# Minibinder variants against a YbaB/EbfC family protein

The target was a bacterial nucleoid-associated protein of the YbaB/EbfC family.

Target sequence: MFNKLKQYNDLRKQANTLKSALADEIIEVDNKAVKVVMDGNQNIKSLDIKSEYLSPNKKIDLEKQIIEGIAEAIKKVQRKMAAKMQQMGGFNMPGMK

Starting binder: MSEELKKRLRAALGEAFDEVAERYEKGELSQDEALEALLQILKKSPVINPVAAKEAIADLVMQ

Structure prediction before any mutation:
């Protein structure tokens, strides 16, 4: 019983520490239609649409560029999260890491 | 483990969760062994959302 509560409390503390550290990590993706800013917890902080894509004849390409921009931002954030967990020493460390 | 918690774990850990969940439901892993396997996923590889994974694993400990 005590081991379960200690495990719970330790894991919650690790999660909170990691969440705070990841909030400070910022990723930007800048493609032909949009600039996406995302933090390490995958929150989109801003989406800036370039003015030449605000025409009706650009709608379909804009939608594609938003989707691609967000997908790329998520990939970059995931790589940065992995590196951050390794730096913090206690979260992503099989023996050596 | 509850269906809600399974969804959270799968969303946070990705496909790596599926093997652990299957072995647990087949009775090949005890609860403690399943918990350790989930923690090893976090240690060995990038996951979709490591904060959400740790939160979900903590909640699994208490179920």
């Amino acid at each position: 019983m005590f081991n379960k509560l200690k495990q719970y409390n330790d894991l919650r503390k690790q999660a909170n520490t990691l969440k705070s550290a990841l909030a400070d990590e910022i990723i930007e993706v800048d493609n032909k239609a949009v600039k996406v800013v995302m933090d390490g917890n995958q929150n989109i902080k801003s989406l800036d649409i370039k003015s030449e894509y605000l025409s009706p004849n650009k709608k379909i390409d804009l939608e594609k560029q938003i989707i691609e921009g967000i997908a790329e931002a998520i990939k970059k954030v995931q790589r940065k999260m992995a590196a951050k967990m390794q730096q913090m020493g206690g979260f992503n460390m099989p023996g050596m890491k | 483990m509850s269906e809600e918690l399974k969804k959270r774990l799968r969303a946070a850990l990705g496909e790596a969760f599926d093997e652990v969940a299957e072995r647990y439901e087949k009775g090949e892993l005890s609860q403690d062994e399943a918990l350790e396997a989930l923690l090893q996923i976090l240690k060995k590889s990038p996951v979709i959302n490591p904060v959400a994974a740790k939160e979900a694993i903590a909640d699994l400990v208490m179920q």

Nothing here was measured at the bench; every structure and every effect on binding came from a model.

## Helix 4 and the loop leading into it

What I57V did, basically, was reduce predicted binding. Ile57, in the binder's helix 4, had only grazed target Leu11, yet with valine the model could not place the binder reliably. So light a contact hardly explains that, although the lost carbon may have mattered to the binder's own packing. The starting design remained the incumbent.

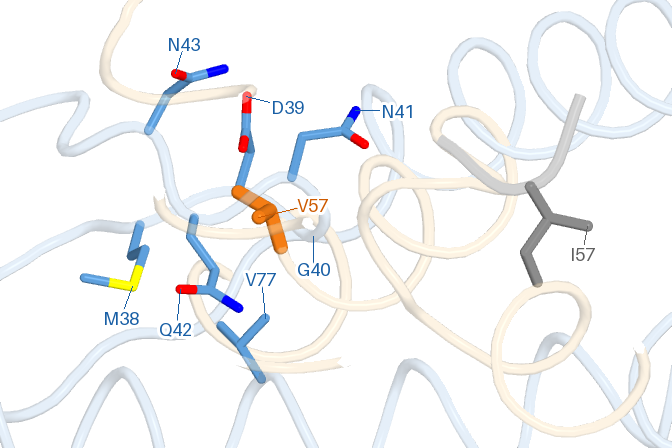
I57V overlaid on the earlier pose, with the old side chain gray, the new one orange, and target residues including Met38, Gln42 and Val77 blue. Here and below, any dashes link polar atoms that lie close in one sampled model; the description keeps to bonds found in a majority of the models.

Per the model, I48P appeared to boost binding. This binder loop position made a backbone hydrogen bond to target Gln42 both before and after the swap, while binder Leu42 picked up a contact with target Met85. Proline restricts the backbone, so it plausibly held the loop in a shape that suited the target. This design became the incumbent.

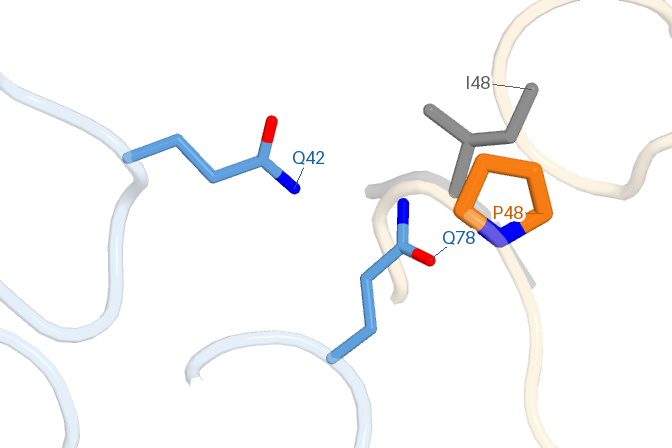
I48P beside target Gln42 and Gln78.

A note on P48L with P50Y: predicted binding went down sharply. Binder Pro48 had hydrogen-bonded to target Gln42, and Pro50, early in helix 4, had nestled against target Leu18, Met81 and Met85. The double variant had no dependable docking position. Removing both prolines may have loosened the backbone, or tyrosine may have crowded that hydrophobic patch, but the effects could not be separated. Neither swap was kept.

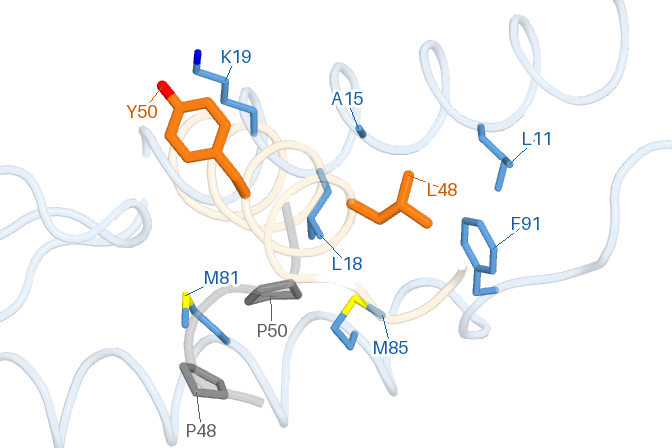
P48L and P50Y overlaid on the earlier pose, with target residues including Leu18, Met81 and Met85.

The pair V61D and M62D was classed as strongly affinity-reducing in the prediction. At the far end of helix 4, binder Val61 had rested against target Lys4 and Gln7, and binder Met62 against Lys4 and Tyr8. With two aspartates, no convincing complex emerged. An acid near a lysine can look attractive, but these contacts probably relied on the lysine's hydrocarbon stem and the tyrosine ring, which short, charged side chains cover poorly. The incumbent stayed.

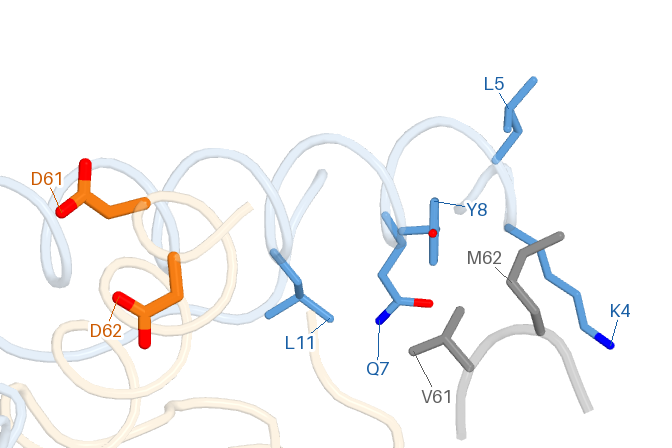
V61D and M62D overlaid on the earlier pose, with target residues including Lys4, Gln7 and Tyr8.

## Helix 3 and the target's methionines

What L42K did was cut predicted binding severely. Leu42, in the binder's helix 3, had leaned on target Met85, and with lysine there the binder's placement became uncertain. Leucine and methionine make a comfortable nonpolar pair, whereas a lysine would probably have to give up water around its charge to sit in the same place. The swap was dropped.

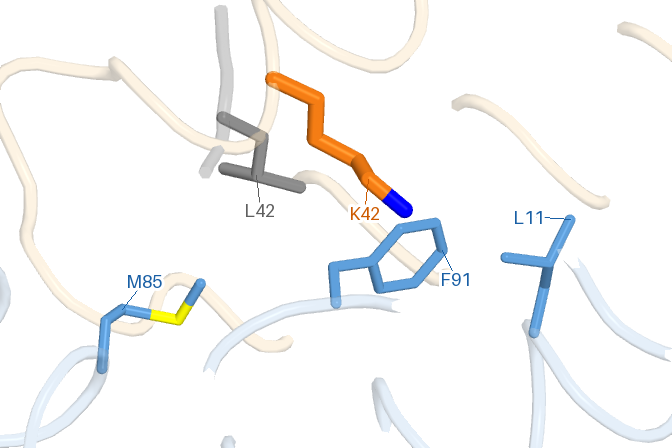
L42K overlaid on the earlier pose, with target Leu11, Met85 and Phe91.

Going by the prediction, L39T appeared to be neutral. Binder Leu39, also in helix 3, had touched target Met93, and threonine touched Phe91 instead. Binder Asp32 gained a contact with target Met96, binder Ile57 reached target Phe91, and the binder's Pro48 backbone bonded to target Gln78. The extra contacts brought no clear advantage, so the incumbent kept its leucine.

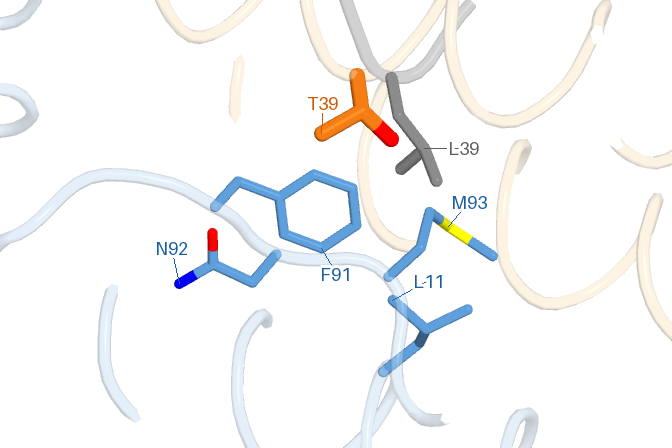
L39T with target Leu11, Phe91, Asn92 and Met93.

## The middle of helix 4 and the scaffold

As for K54L, predicted binding went up. Binder Lys54 had hydrogen-bonded to target Gln14 and lain against Gln14, Ala15 and Met85. Leucine kept the packing with Gln14 and Ala15 but gave up the rest, and binder Val61 lost touch with target Gln7. Those losses do not explain a gain. Possibly a nonpolar, helix-friendly residue was cheaper to bury than a charged one, even without the hydrogen bond. K54L was carried forward.

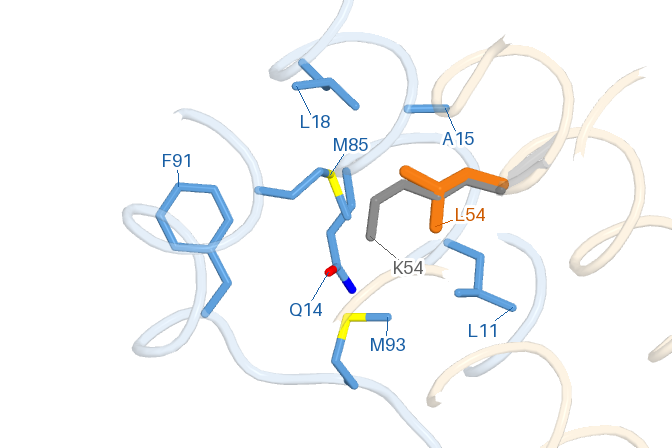
K54L with target residues including Gln14, Ala15 and Met85.

The A16K design was classed as neutral for predicted affinity. This position sat in the binder's helix 2, where neither alanine nor lysine made any lasting contact with the target. Both residues suit a helix, and away from the interface the added charge presumably had little to act on. The incumbent was unchanged.

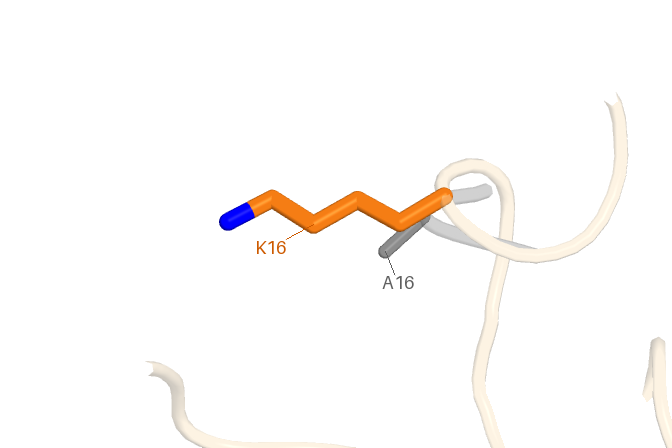
A16K, with no target residue near enough to be drawn.

What A58L did, basically, was reduce modelled binding by a wide margin. Binder Ala58, in helix 4, had fitted against target Tyr8, Leu11 and Arg12, and leucine met the same residues. The losses showed up on either side: binder Pro50 left target Leu18, and binder Val61 and Met62 both left target Lys4. The larger side chain seems to have acted as a wedge, holding the helix off the target. Alanine stayed.

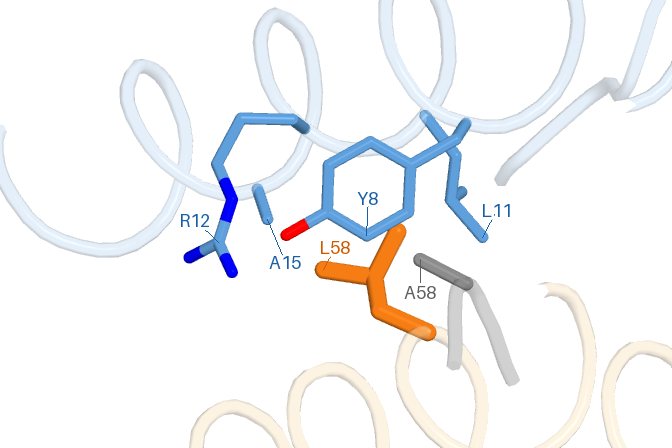
A58L among target Tyr8, Leu11, Arg12 and Ala15.

## The target's C-terminal end

Per the calculation, L39K appeared to boost binding. Where binder Leu39 had touched target Met93, lysine hydrogen-bonded to the backbone of target Gly95 and lay along Met96. Binder Leu42 and Lys43 also gained contact with Met96, and Lys43 bonded to its backbone, while binder Pro50 lost target Met85. Lysine's long stem and donor tip probably engaged this stretch in a way that neither leucine nor the short threonine could. This design took over as the incumbent.

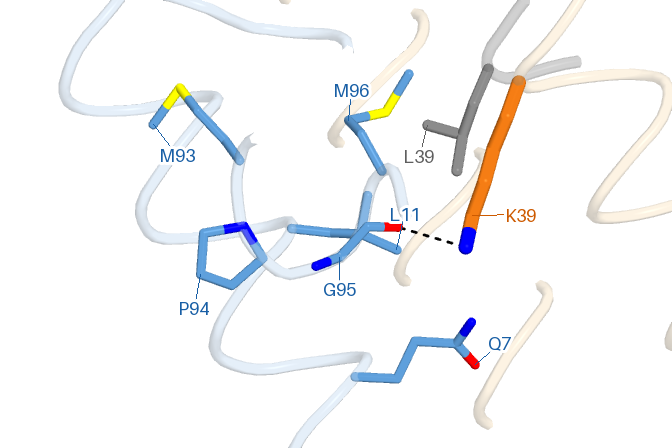
L39K with target residues including Met93, Gly95 and Met96.

## The loop and its flanking helices

A note on P46L with V61I: computed binding went up. In the binder's loop, Pro46 had brushed target Ala82, and leucine extended that light contact to Gln78 and Arg79. Binder Ile61 met target Lys4 and Gln7, as valine had in the incumbent, and binder Asp59 gained a salt bridge with target Arg12. Fuller nonpolar coverage at either site could have helped, but neither swap was tested alone. Both were carried forward.

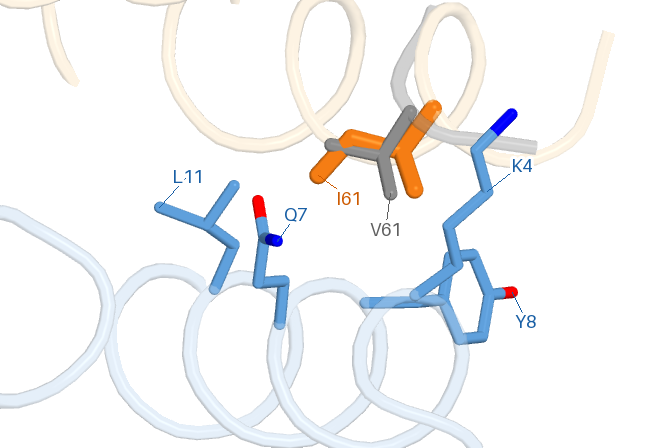
V61I with target Lys4, Gln7, Tyr8 and Leu11.

The model put V51M in the strongly affinity-reducing class. Binder Val51, early in helix 4, had sat against target Leu18 and Lys19. Methionine kept Lys19 but traded Leu18 for Ala15, the binder shifted on the target, and the incumbent's backbone hydrogen bond from Pro48 to target Gln78 disappeared. The site apparently needed valine's compact shape as well as its hydrophobicity. The swap was discarded.

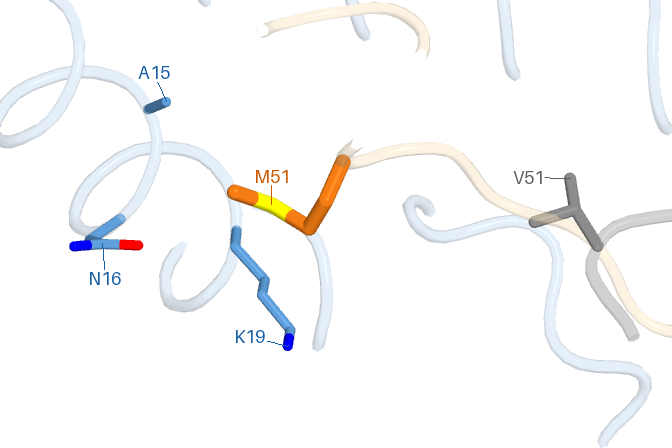
V51M, with the old binder overlaid on the new pose, beside target Ala15, Asn16 and Lys19.

What L42K did on this newer incumbent was, again, greatly reduce predicted binding. Binder Leu42 had by now been contacting both target Met85 and Met96, whereas lysine only skimmed Met85. Binder Lys39 let go of target Gly95 and Met96 and bonded to Gln7 instead, and binder Lys43 lost its bond to the Met96 backbone. Binder Pro50 regained target Met85, which did not compensate. Leucine probably helped seat the target's C-terminal end, and it was retained.

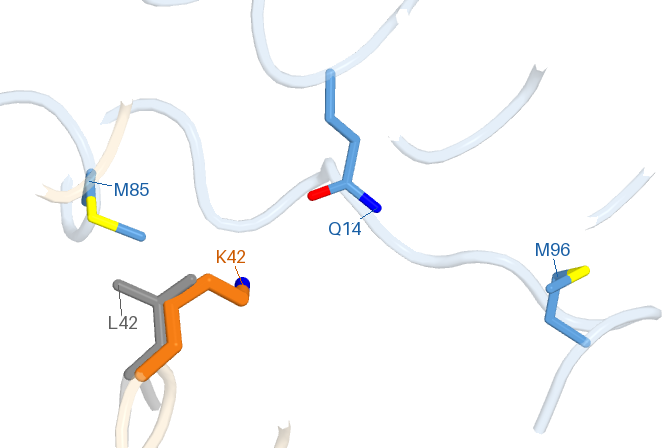
L42K with target Gln14, Met85 and Met96.

According to the model, P48W appeared to compromise binding badly. Binder Pro48 had made backbone hydrogen bonds to target Gln42 and Gln78. Tryptophan kept only the first, while laying its ring against target Ile74 and Gln78. Binder Pro50 and Val51 also gained target Met85 and Ala15, respectively. The added packing seemingly could not replace the lost bond and proline's hold on the loop, in line with proline's earlier advantage over isoleucine. Pro48 stayed.

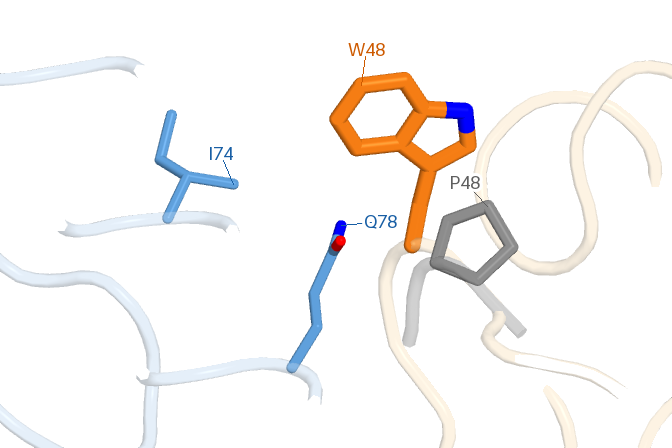
P48W beside target Ile74 and Gln78.

With I61K, predicted binding went down steeply. Binder Ile61 had rested against target Lys4 and Gln7, and the lysine variant could not be docked with any certainty. Putting a positive charge beside Lys4 likely added repulsion while removing a branched nonpolar surface. The earlier aspartate design hinted that the opposite charge was no remedy, though it had also changed binder Met62. The incumbent held.

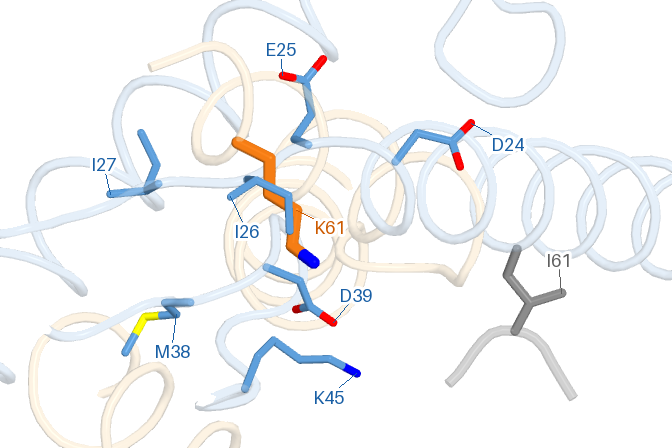
I61K overlaid on the earlier pose, with target residues including Asp24, Glu25 and Ile26.

The K39R and I57F pair was classed as reducing predicted affinity. Binder Arg39 touched target Met93 and Met96 but lacked lysine's bond to the Gly95 backbone. Binder Phe57 met target Leu11 more fully than isoleucine had, and binder Ile61 reached Leu11 too. However, binder Leu42 lost target Met96, and binder Lys43 and Pro48 lost their hydrogen bonds to target Met96 and Gln78, respectively. Either larger side chain could have disturbed the fit, and neither was kept.

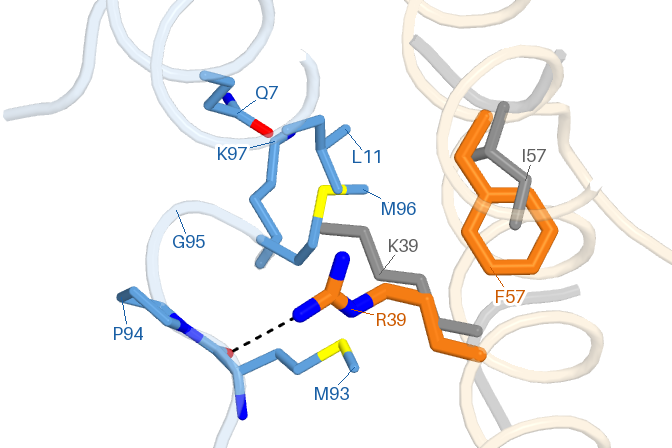
K39R and I57F with target residues including Leu11, Met93, Gly95 and Met96.

## The interface as a whole

The best design combined L39K, P46L, I48P, K54L and V61I. It was predicted to bind far better than the start, with a confidently modelled interface.

Final binder: MSEELKKRLRAALGEAFDEVAERYEKGELSQDEALEALKQILKKSLVPNPVAALEAIADLIMQ

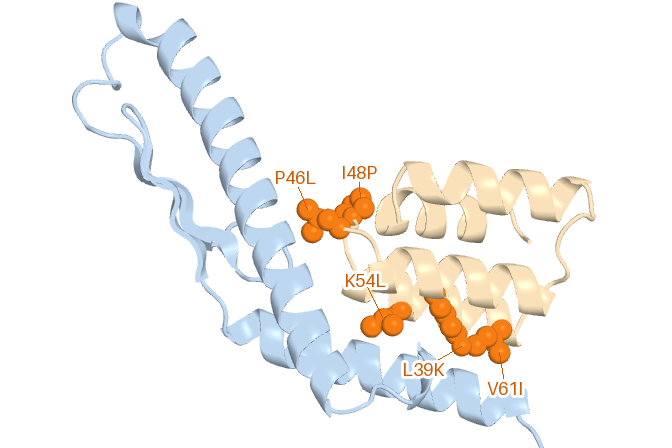
The final complex, with the target pale blue, the binder pale orange and side chains that differ from the start as orange spheres.

The predictions favored a closely fitted, mostly nonpolar face on binder helix 4, laid along the target from Lys4 to Lys19. That meant compact Pro50 and Val51 at target Leu18, leucine at binder position 54 over target Gln14 and Ala15, and a small Ala58 against target Tyr8, Leu11 and Arg12. Binder Ile61 and Met62 covered target Lys4, and binder Asp59 paired with target Arg12.

In the binder's loop, they favored Pro48, with backbone bonds to target Gln42 and Gln78. On binder helix 3, they favored a hydrophobic Leu42 against target Met85 and Met96, flanked by Lys39 and Lys43 bonding to the target's backbone. The changes to avoid in the binder were charge at 42 or 61, extra bulk at 51 or 58, trimming Ile57 and replacing Pro48, even where the replacement offered more contact.